Engineer: What is the target?

Analyst: It is the PTS transporter subunit EIIA from Ligilactobacillus saerimneri, or possibly one domain of it. The site combines a largely nonpolar patch around target F99, I115 and L122 with polar residues such as R46, H62 and R113. All structures and outcomes here are computed, not measured.

Engineer: Here is the target sequence: MRKSSLVTGQQLTGANKQEALQQLAHAAATTLNLDEIEVKATLMTREALADTALISGIAIPHIIIDKEFTPRICVGLLASPLEDWDCLDGTKVHLLLAFAVPQRTLVHQQEIREISEMITQLADEQFCWRVSQAQTVAEVSAILSEER

And the starting design, a 93-residue minibinder: NDLMRRLVLALGMALYDLFRSAGLVDEAIAQVRALQRRRRERRESREVAEALEELLRFLERFREAPEDQEEYFPRMFARFIARRQEEERRRRR

In silico complex, binder last:
Amino acid sequence: MRKSSLVTGQQLTGANKQEALQQLAHAAATTLNLDEIEVKATLMTREALADTALISGIAIPHIIIDKEFTPRICVGLLASPLEDWDCLDGTKVHLLLAFAVPQRTLVHQQEIREISEMITQLADEQFCWRVSQAQTVAEVSAILSEER
Amino acid sequence: NDLMRRLVLALGMALYDLFRSAGLVDEAIAQVRALQRRRRERRESREVAEALEELLRFLERFREAPEDQEEYFPRMFARFIARRQEEERRRRR
């Protein structure tokens, strides 16, 4: 299975953290055929417990739903950084790399492994900078899907 | 610098959330070790090496957590981080 098939996403137009996360939740629910109210609730609840902003303008929101579906990374790419959402290095968030996964699954272990490989790359500051420079969802997907 | 430590902790939460859905915390540990090996081959910085070791220790401690997932794991993770920070402050006194 190609890693790029696990990445979906859209350009977002939200002007602040809450609007961007709501747009991300709507896009993810639509793409994955999930209940938007449930997706928004789990995403917002998790974000409130511990901010998911990393470095280089990147955040990694978590969507965990108690039903079976094929796990995905859901990209949200903003044209302008969000002034109310700070990363650990002081940069403003402009790239959302959310993951959407079932709360429990016995059939999607390989997809979970591949998504985690993509996320683990974010432990590398150079990788974060590279993906933060992407201007399209397709470029984000290509960078996340590189063999390392 | 405290930045890399905070990054490692945030990634630890993300990796645990990912792998608990499939019961694969050992796989998360294996992936961080693979990243560590690749970084050593590229002549990593000391800060990155230390951050990856801390992430491994964090994930290994959570592997021992009960399988009972009635409470959301981020609350348990936040409590573990707070305890470790307090222990470090006490050792430095």
């Amino acid at each position: 299975m190609r890693k790029s098939s696990l990445v979906t996403g859209q350009q977002l137009t939200g002007a602040n953290k809450q609007e961007a996360l709501q747009q991300l939740a709507h896009a993810a629910a639509t793409t994955l055929n999930l209940d938007e109210i449930e997706v928004k609730a789990t995403l917002m609840t998790r974000e409130a417990l511990a901010d998911t902003a990393l470095i280089s303008g990147i955040a990694i929101p978590h969507i965990i739903i108690d039903k079976e579906f094929t796990p995905r990374i859901c990209v949200g790419l903003l044209a302008s950084p969000l002034e109310d959402w700070d990363c650990l290095d002081g940069t403003k968030v402009h790239l959302l790399l959310a993951f959407a996964v079932p709360q429990r699954t016995l059939v999607h272990q390989q997809e979970i492994r591949e998504i985690s490989e993509m996320i683990t790359q974010l432990a590398d500051e150079q990788f974060c900078w590279r993906v933060s420079q992407a201007q399209t969802v397709a470029e984000v997907s290509a960078i996340l899907s590189e063999e390392r | 610098n405290d930045l890399m430590r905070r990054l490692v902790l945030a990634l630890g939460m993300a990796l645990y959330d990912l792998f608990r859905s499939a019961g694969l915390v050992d796989e998360a540990i294996a992936q961080v070790r693979a990243l560590q090996r690749r970084r050593r081959e590229r002549r990593e910085s000391r800060e990155v090496a230390e951050a990856l070791e801390e992430l491994l220790r964090f994930l290994e401690r959570f592997r021992e957590a009960p399988e009972d997932q009635e409470e959301y794991f981020p609350r348990m993770f936040a409590r573990f981080i707070a305890r470790r920070q307090e222990e470090e402050r006490r050792r430095r006194r």

How do they meet?

Analyst: Binder helix 1 lies along the site, with further contacts from helices 2 and 4. Each round mutates the parent, the best design so far. Mutated residues are always the binder's, and the partners they touch are the target's.

Engineer: Round 1 is M13R, in helix 1, where the methionine rests against target A50. What happens?

Analyst: Predicted binding is weaker. The arginine hydrogen-bonds to the backbone of D51 but sits near target R46, and repulsion between the positive charges may outweigh that bond.

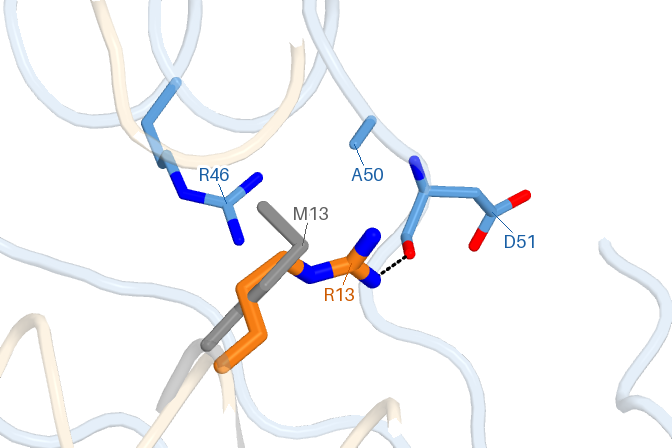
M13R near target R46, A50 and D51, with the old side chain gray, the new one orange and target residues blue. Only one of the repeated predictions is pictured each time, with dashes for its possible hydrogen bonds; the text goes by what most predictions agree on, which may be fewer bonds.

Engineer: Round 2 is L18M+Q31E+R42I. L18, in helix 1, touches target F99, I115 and S116. In helix 2, Q31 hydrogen-bonds to S116 and R42 grazes D124.

Analyst: This ranks worse. M18 keeps the leucine's partners and adds I119, but E31 and I42 make no lasting contact. Losing the Q31 bond could matter, though the mutations can't be judged separately.

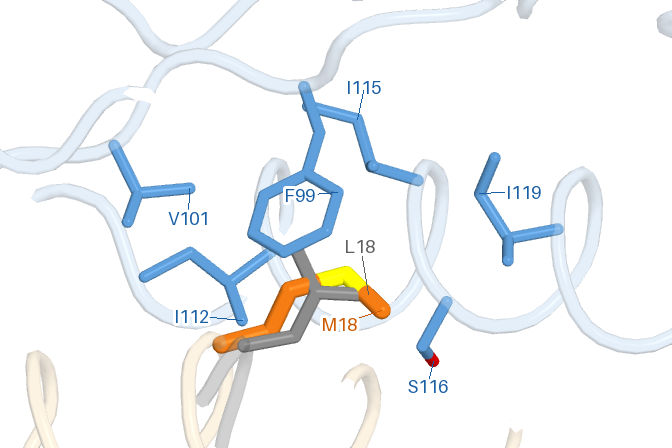
L18M among target F99, I115, S116 and I119.

Engineer: Round 3 combines L18K+E27H+L35S. Besides that same leucine, it replaces helix 2 residues E27, salt-bridged to target R113, and L35, which touches A123.

Analyst: It scores far below the parent, and the binder cannot be placed reliably. A charge in the nonpolar pocket is a plausible cause, but the helix 2 changes may contribute.

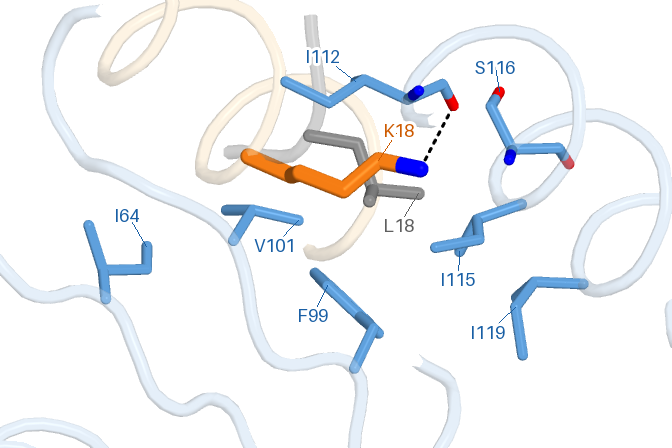
L18K with target F99, I112 and I115.

Engineer: What about L18E alone in round 4, replacing the leucine beside target F99 and I115?

Analyst: The calculation disfavors it, again without a trustworthy pose. This isolates position 18, and suggests that the pocket cannot compensate a carboxylate for leaving water.

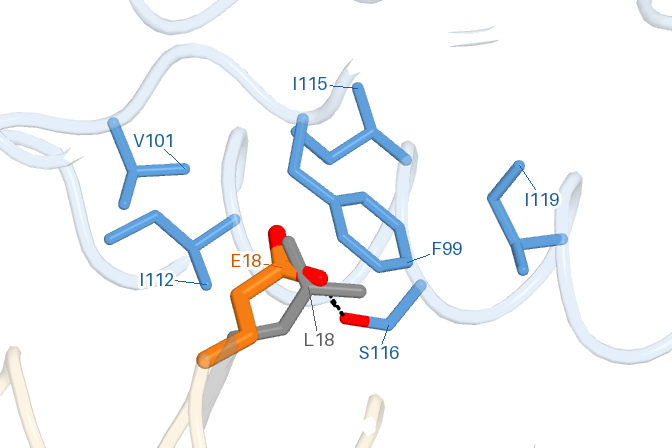
L18E with target F99, I112 and I115.

Engineer: Round 5 is A10R+M13H+S21A+L24N. A10 only brushes target L54, and M13 touches A50. S21 meets V101 and Q103, with a backbone bond to T105, while L24, in the following loop, touches Q109.

Analyst: Predicted binding is improved, and this becomes the parent. R10 reaches target D51 and L88 and hydrogen-bonds to the A53 backbone. H13 lies against R46, A21 touches I64 and makes a backbone bond with R104, and N24 hydrogen-bonds to Q109. Polar groups seem to suit these edges of the site, though no single mutation can take the credit.

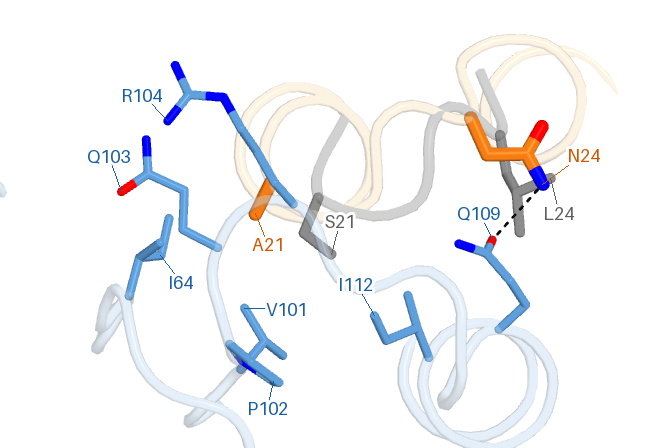
S21A and L24N near target I64, R104 and Q109.

Engineer: Round 6 is D17E+L18A+A21Q, all in helix 1. D17 forms a salt bridge with target R46 and a hydrogen bond with H62, L18 fills the pocket between F99 and I115, and A21 touches I64.

Analyst: The combination ranks worse. E17 keeps the salt bridge but loses the H62 bond, and Q21 adds Q103. A18 reaches only F99, so an underfilled pocket is a likely contributor.

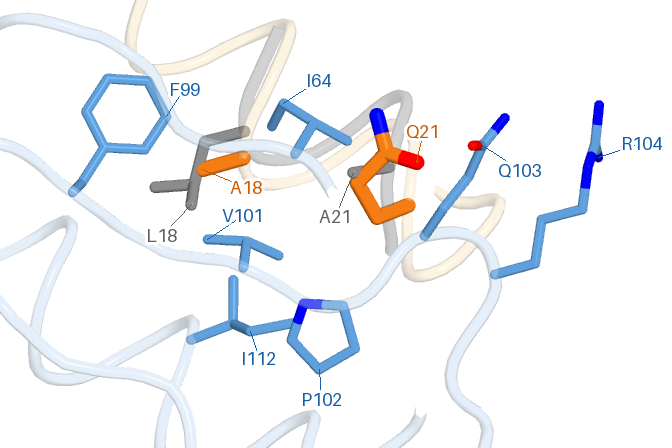
A21Q and L18A near target I64, F99 and Q103.

Engineer: Round 7 is D17S alone, replacing the partner of target R46 and H62.

Analyst: Predicted binding is essentially unchanged, and the parent stays. Serine gives up both interactions and touches F99 instead. The aspartate's bonds may only just repay the cost of shedding its water.

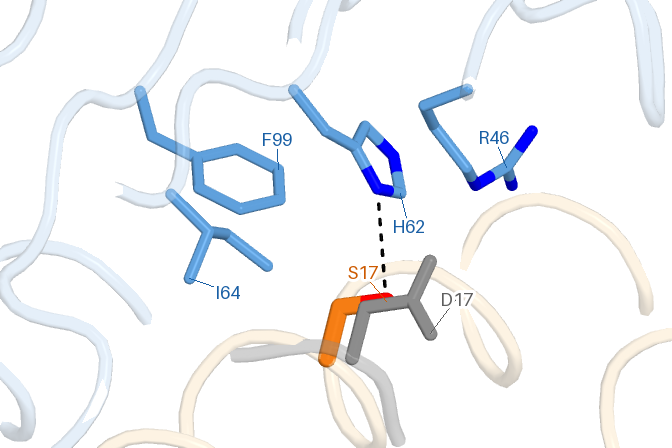
D17S beside target R46, H62 and F99.

Engineer: Round 8 brings G23Q+E27L+A82V. G23 in the loop and A82 in helix 4 have no stable partners, while E27 pairs with target R113.

Analyst: This scores above the parent and replaces it. Q23 reaches target R104 and L106, L27 lies against R113, and V82 makes no steady contact. The salt bridge appears dispensable, perhaps because leucine can cover the arginine's hydrocarbon stem, but the gain belongs to the set.

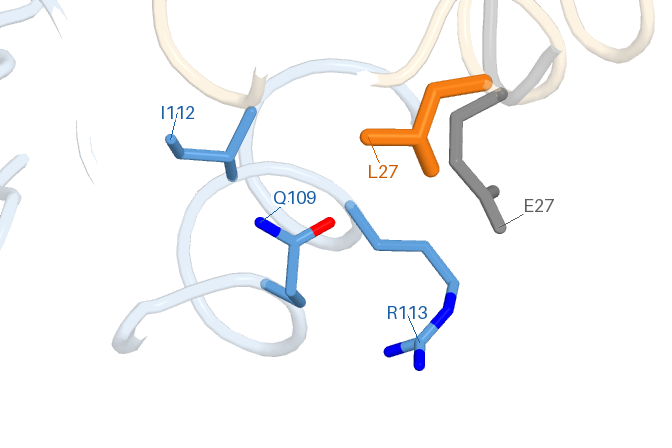
E27L beside target Q109, I112 and R113.

Engineer: Round 9 is L15Q. That helix 1 leucine sits against target S116 and I119.

Analyst: Predicted binding is much weaker, even though glutamine hydrogen-bonds to S116 and T120. Contact with I119 goes, and binder H13 loses R46. The new bonds probably cannot replace leucine's nonpolar fit.

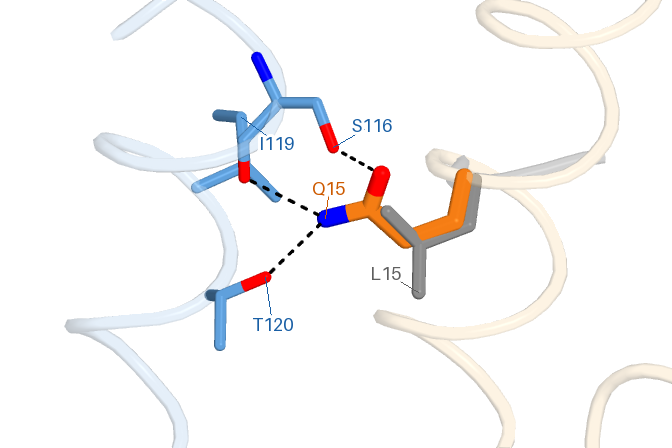
L15Q near target S116, I119 and T120.

Engineer: Round 10 changes the start of helix 1 with M4I+R6E+L7H. Those residues touch target E125, L88 and L54, respectively.

Analyst: It is disfavored by the calculation. I4 loses its contact, while E6 keeps L88. H7 retains L54, adds I55 and A123, and hydrogen-bonds to the L122 backbone. A polar ring may suit those nonpolar neighbors poorly, but its effect isn't isolated.

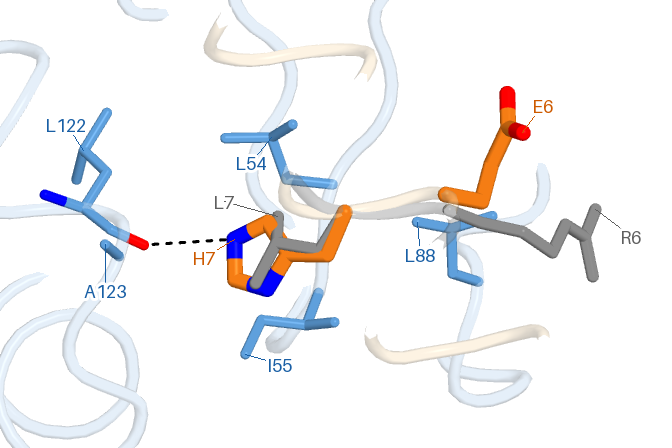
L7H and R6E near target L54, I55, L88, L122 and A123.

Engineer: In round 11, H13K replaces a histidine that now hydrogen-bonds to target R46.

Analyst: Predicted binding is reduced. Lysine hardly reaches R46 or H62, and the bond is gone. Together with M13R, this suggests that a positive charge is unwelcome beside R46, whereas histidine can remain neutral.

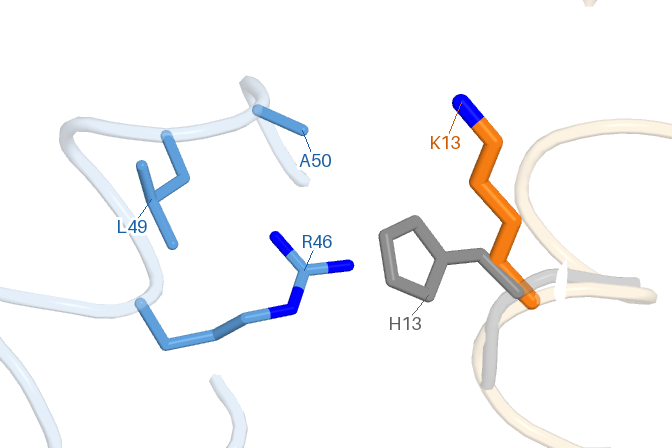
H13K near target R46, L49 and A50.

Engineer: Round 12 is A21P+Q31G+R39A. In this parent, A21 touches target V101 and shares a backbone bond with T105. Q31 meets S116 and E117 and bonds to T120, and R39, also in helix 2, bonds to the A123 backbone.

Analyst: The design ranks worse, with all those hydrogen bonds lost. P21 only skims Q103 and R104, G31 scarcely reaches T120, and A39 has no steady partner. Proline lacks a backbone NH and glycine tends to loosen helices, so either could add to the cost.

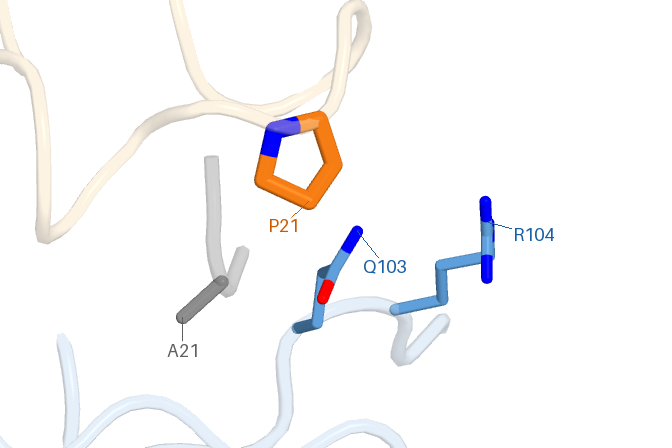
A21P near target Q103 and R104, with the old binder laid onto the new pose.

Engineer: Round 13 is D17T+Q23L+Q31H. D17 binds target R46 and H62, Q23 touches R104 and L106, and Q31 bonds to T120.

Analyst: It scores below the parent. T17 trades its polar partners for contact with I64 and F99, L23 keeps only R104, and H31 preserves the glutamine's contacts. Since serine is tolerated at 17, the lost salt bridge is not a clear explanation.

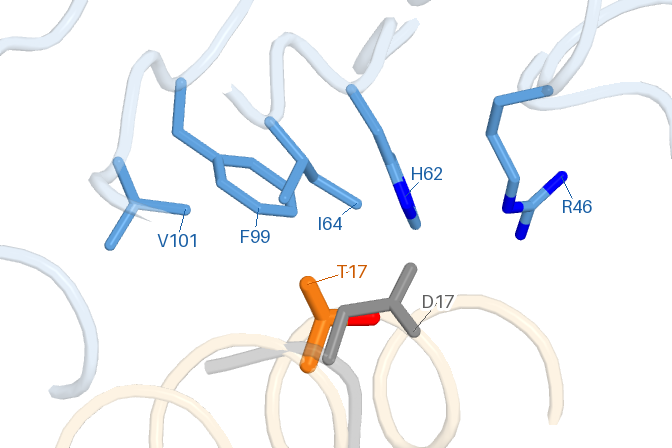
D17T among target R46, H62, I64 and F99.

Engineer: Round 14 is R38M, in helix 2, where the arginine leans on target T120.

Analyst: Predicted binding is stronger, so this is carried forward. Methionine keeps T120 and extends to A123 and D124. A flexible, uncharged side chain probably covers this surface more comfortably. The gain comes even as binder L11, A14 and L15 lose contact with target I119.

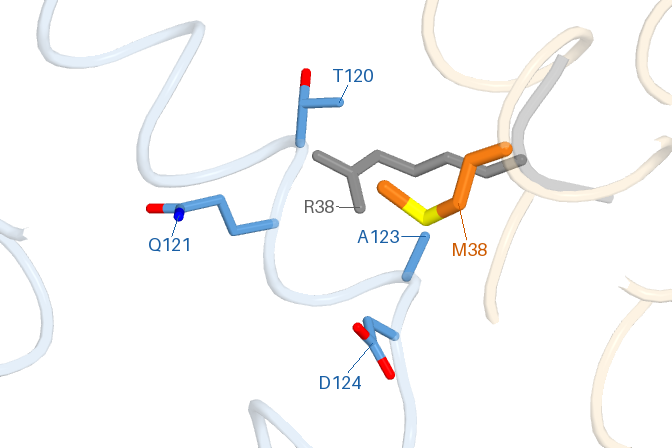
R38M against target T120, A123 and D124.

Engineer: Round 15 is A14E+Q31W+R42T. A14, in helix 1, faces target F99, Q31 bonds to T120, and R42 now forms a salt bridge with D124.

Analyst: It ranks far worse, and no dependable pose emerges. A larger, charged residue against F99 is one suspect. Tryptophan's bulk and the removal of R42 are others.

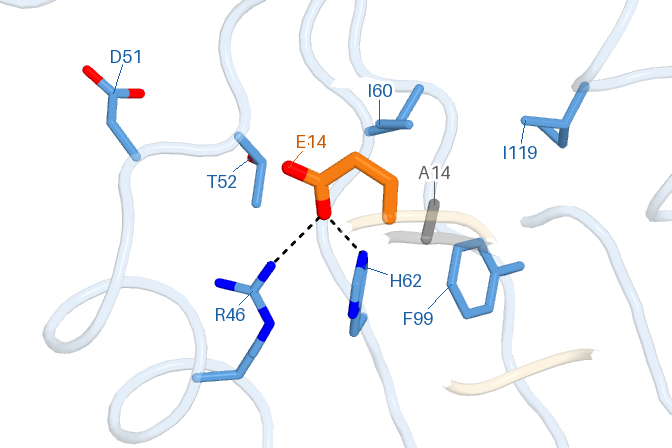
A14E near target I60, H62, F99 and I119.

Engineer: Round 16 is N24E+Q31E+E70A. N24 bonds to target Q109, Q31 to T120, and E70, in helix 4, pairs with R104.

Analyst: Predicted binding is greatly reduced. E24 barely reaches Q109, and A70 loses the salt bridge. E31 gains one with R113 but lies close to target E117. That repulsion and the lost bonds plausibly outweigh the new pairing.

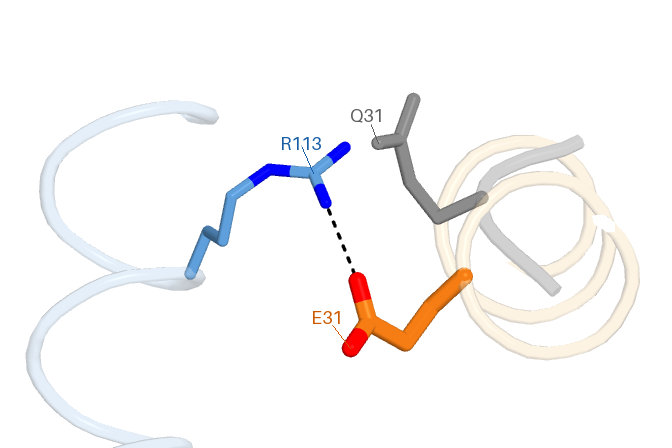
Q31E near target R113, with the old binder laid onto the new pose.

Engineer: Round 17 is A14M+L15F+D17E+L18M. A14 touches target F99, L15 touches S116, D17 binds R46 and H62, and L18 occupies its pocket.

Analyst: This scores far below the parent. M14 adds I60, H62 and I119, F15 adds T120, and E17 and M18 keep most or all of the old partners. The contacts don't explain the drop, although extra bulk may crowd the middle of the helix.

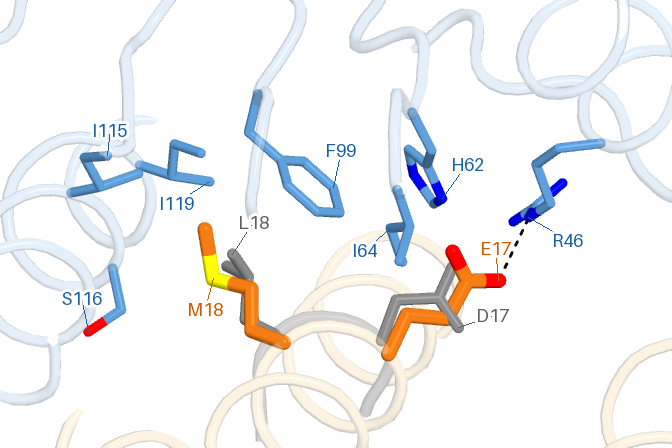
L18M and D17E near target R46, H62, F99 and I115.

Engineer: Round 18 is Q31S, replacing the glutamine that touches target S116 and E117 and bonds to T120.

Analyst: Predicted binding is weaker. Serine makes only glancing contact with S116 and T120, and seems too short to hold the bond.

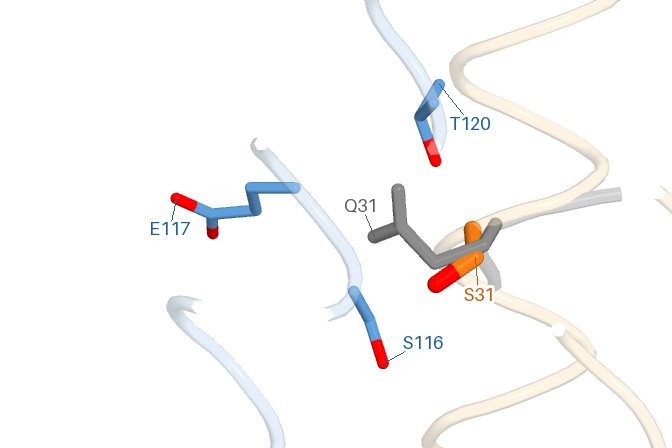
Q31S near target S116, E117 and T120.

Engineer: Which design is best overall?

Analyst: The one from round 14, carrying A10R+M13H+S21A+G23Q+L24N+E27L+R38M+A82V. It ranks far better than the start, and its predicted interface is confident.

Its sequence is: NDLMRRLVLRLGHALYDLFRAAQNVDLAIAQVRALQRMRRERRESREVAEALEELLRFLERFREAPEDQEEYFPRMFARFIVRRQEEERRRRR

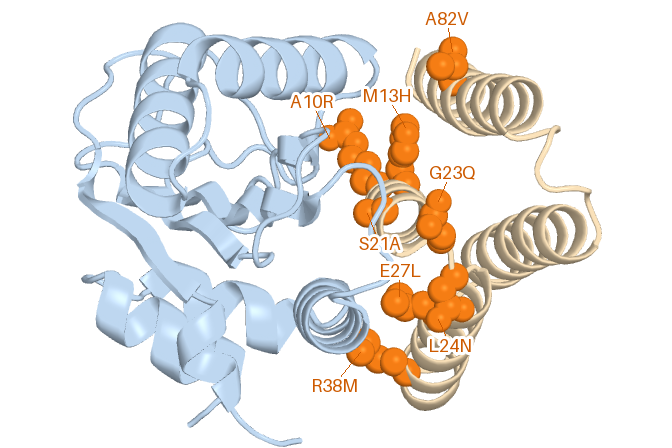
The final complex, with the target pale blue, the binder pale orange and side chains that differ from the start as orange spheres.

Engineer: So what does this target want from a binder?

Analyst: The predictions favor a nonpolar face on helix 1, with binder L7 and L11 against target L54 and A123, L15 against S116, and L18 among F99, I112 and I115. Binder A14 appears best kept small, though it only changes alongside other mutations. On helix 2, they favor the reach of glutamine at 31 and methionine over arginine at 38, both beside target T120.

Around the edges, binder R10, H13, A21, Q23, N24 and L27 are favored as parts of sets. Salt bridges are not automatically valuable, since those at binder 17 and 27 can go without a net predicted loss.

The predictions argue against charge at binder 18, glutamine at 15, positive charge at 13 beside target R46, and a short side chain at 31. They also caution against enlarging several central helix 1 residues at once, even when that adds contacts.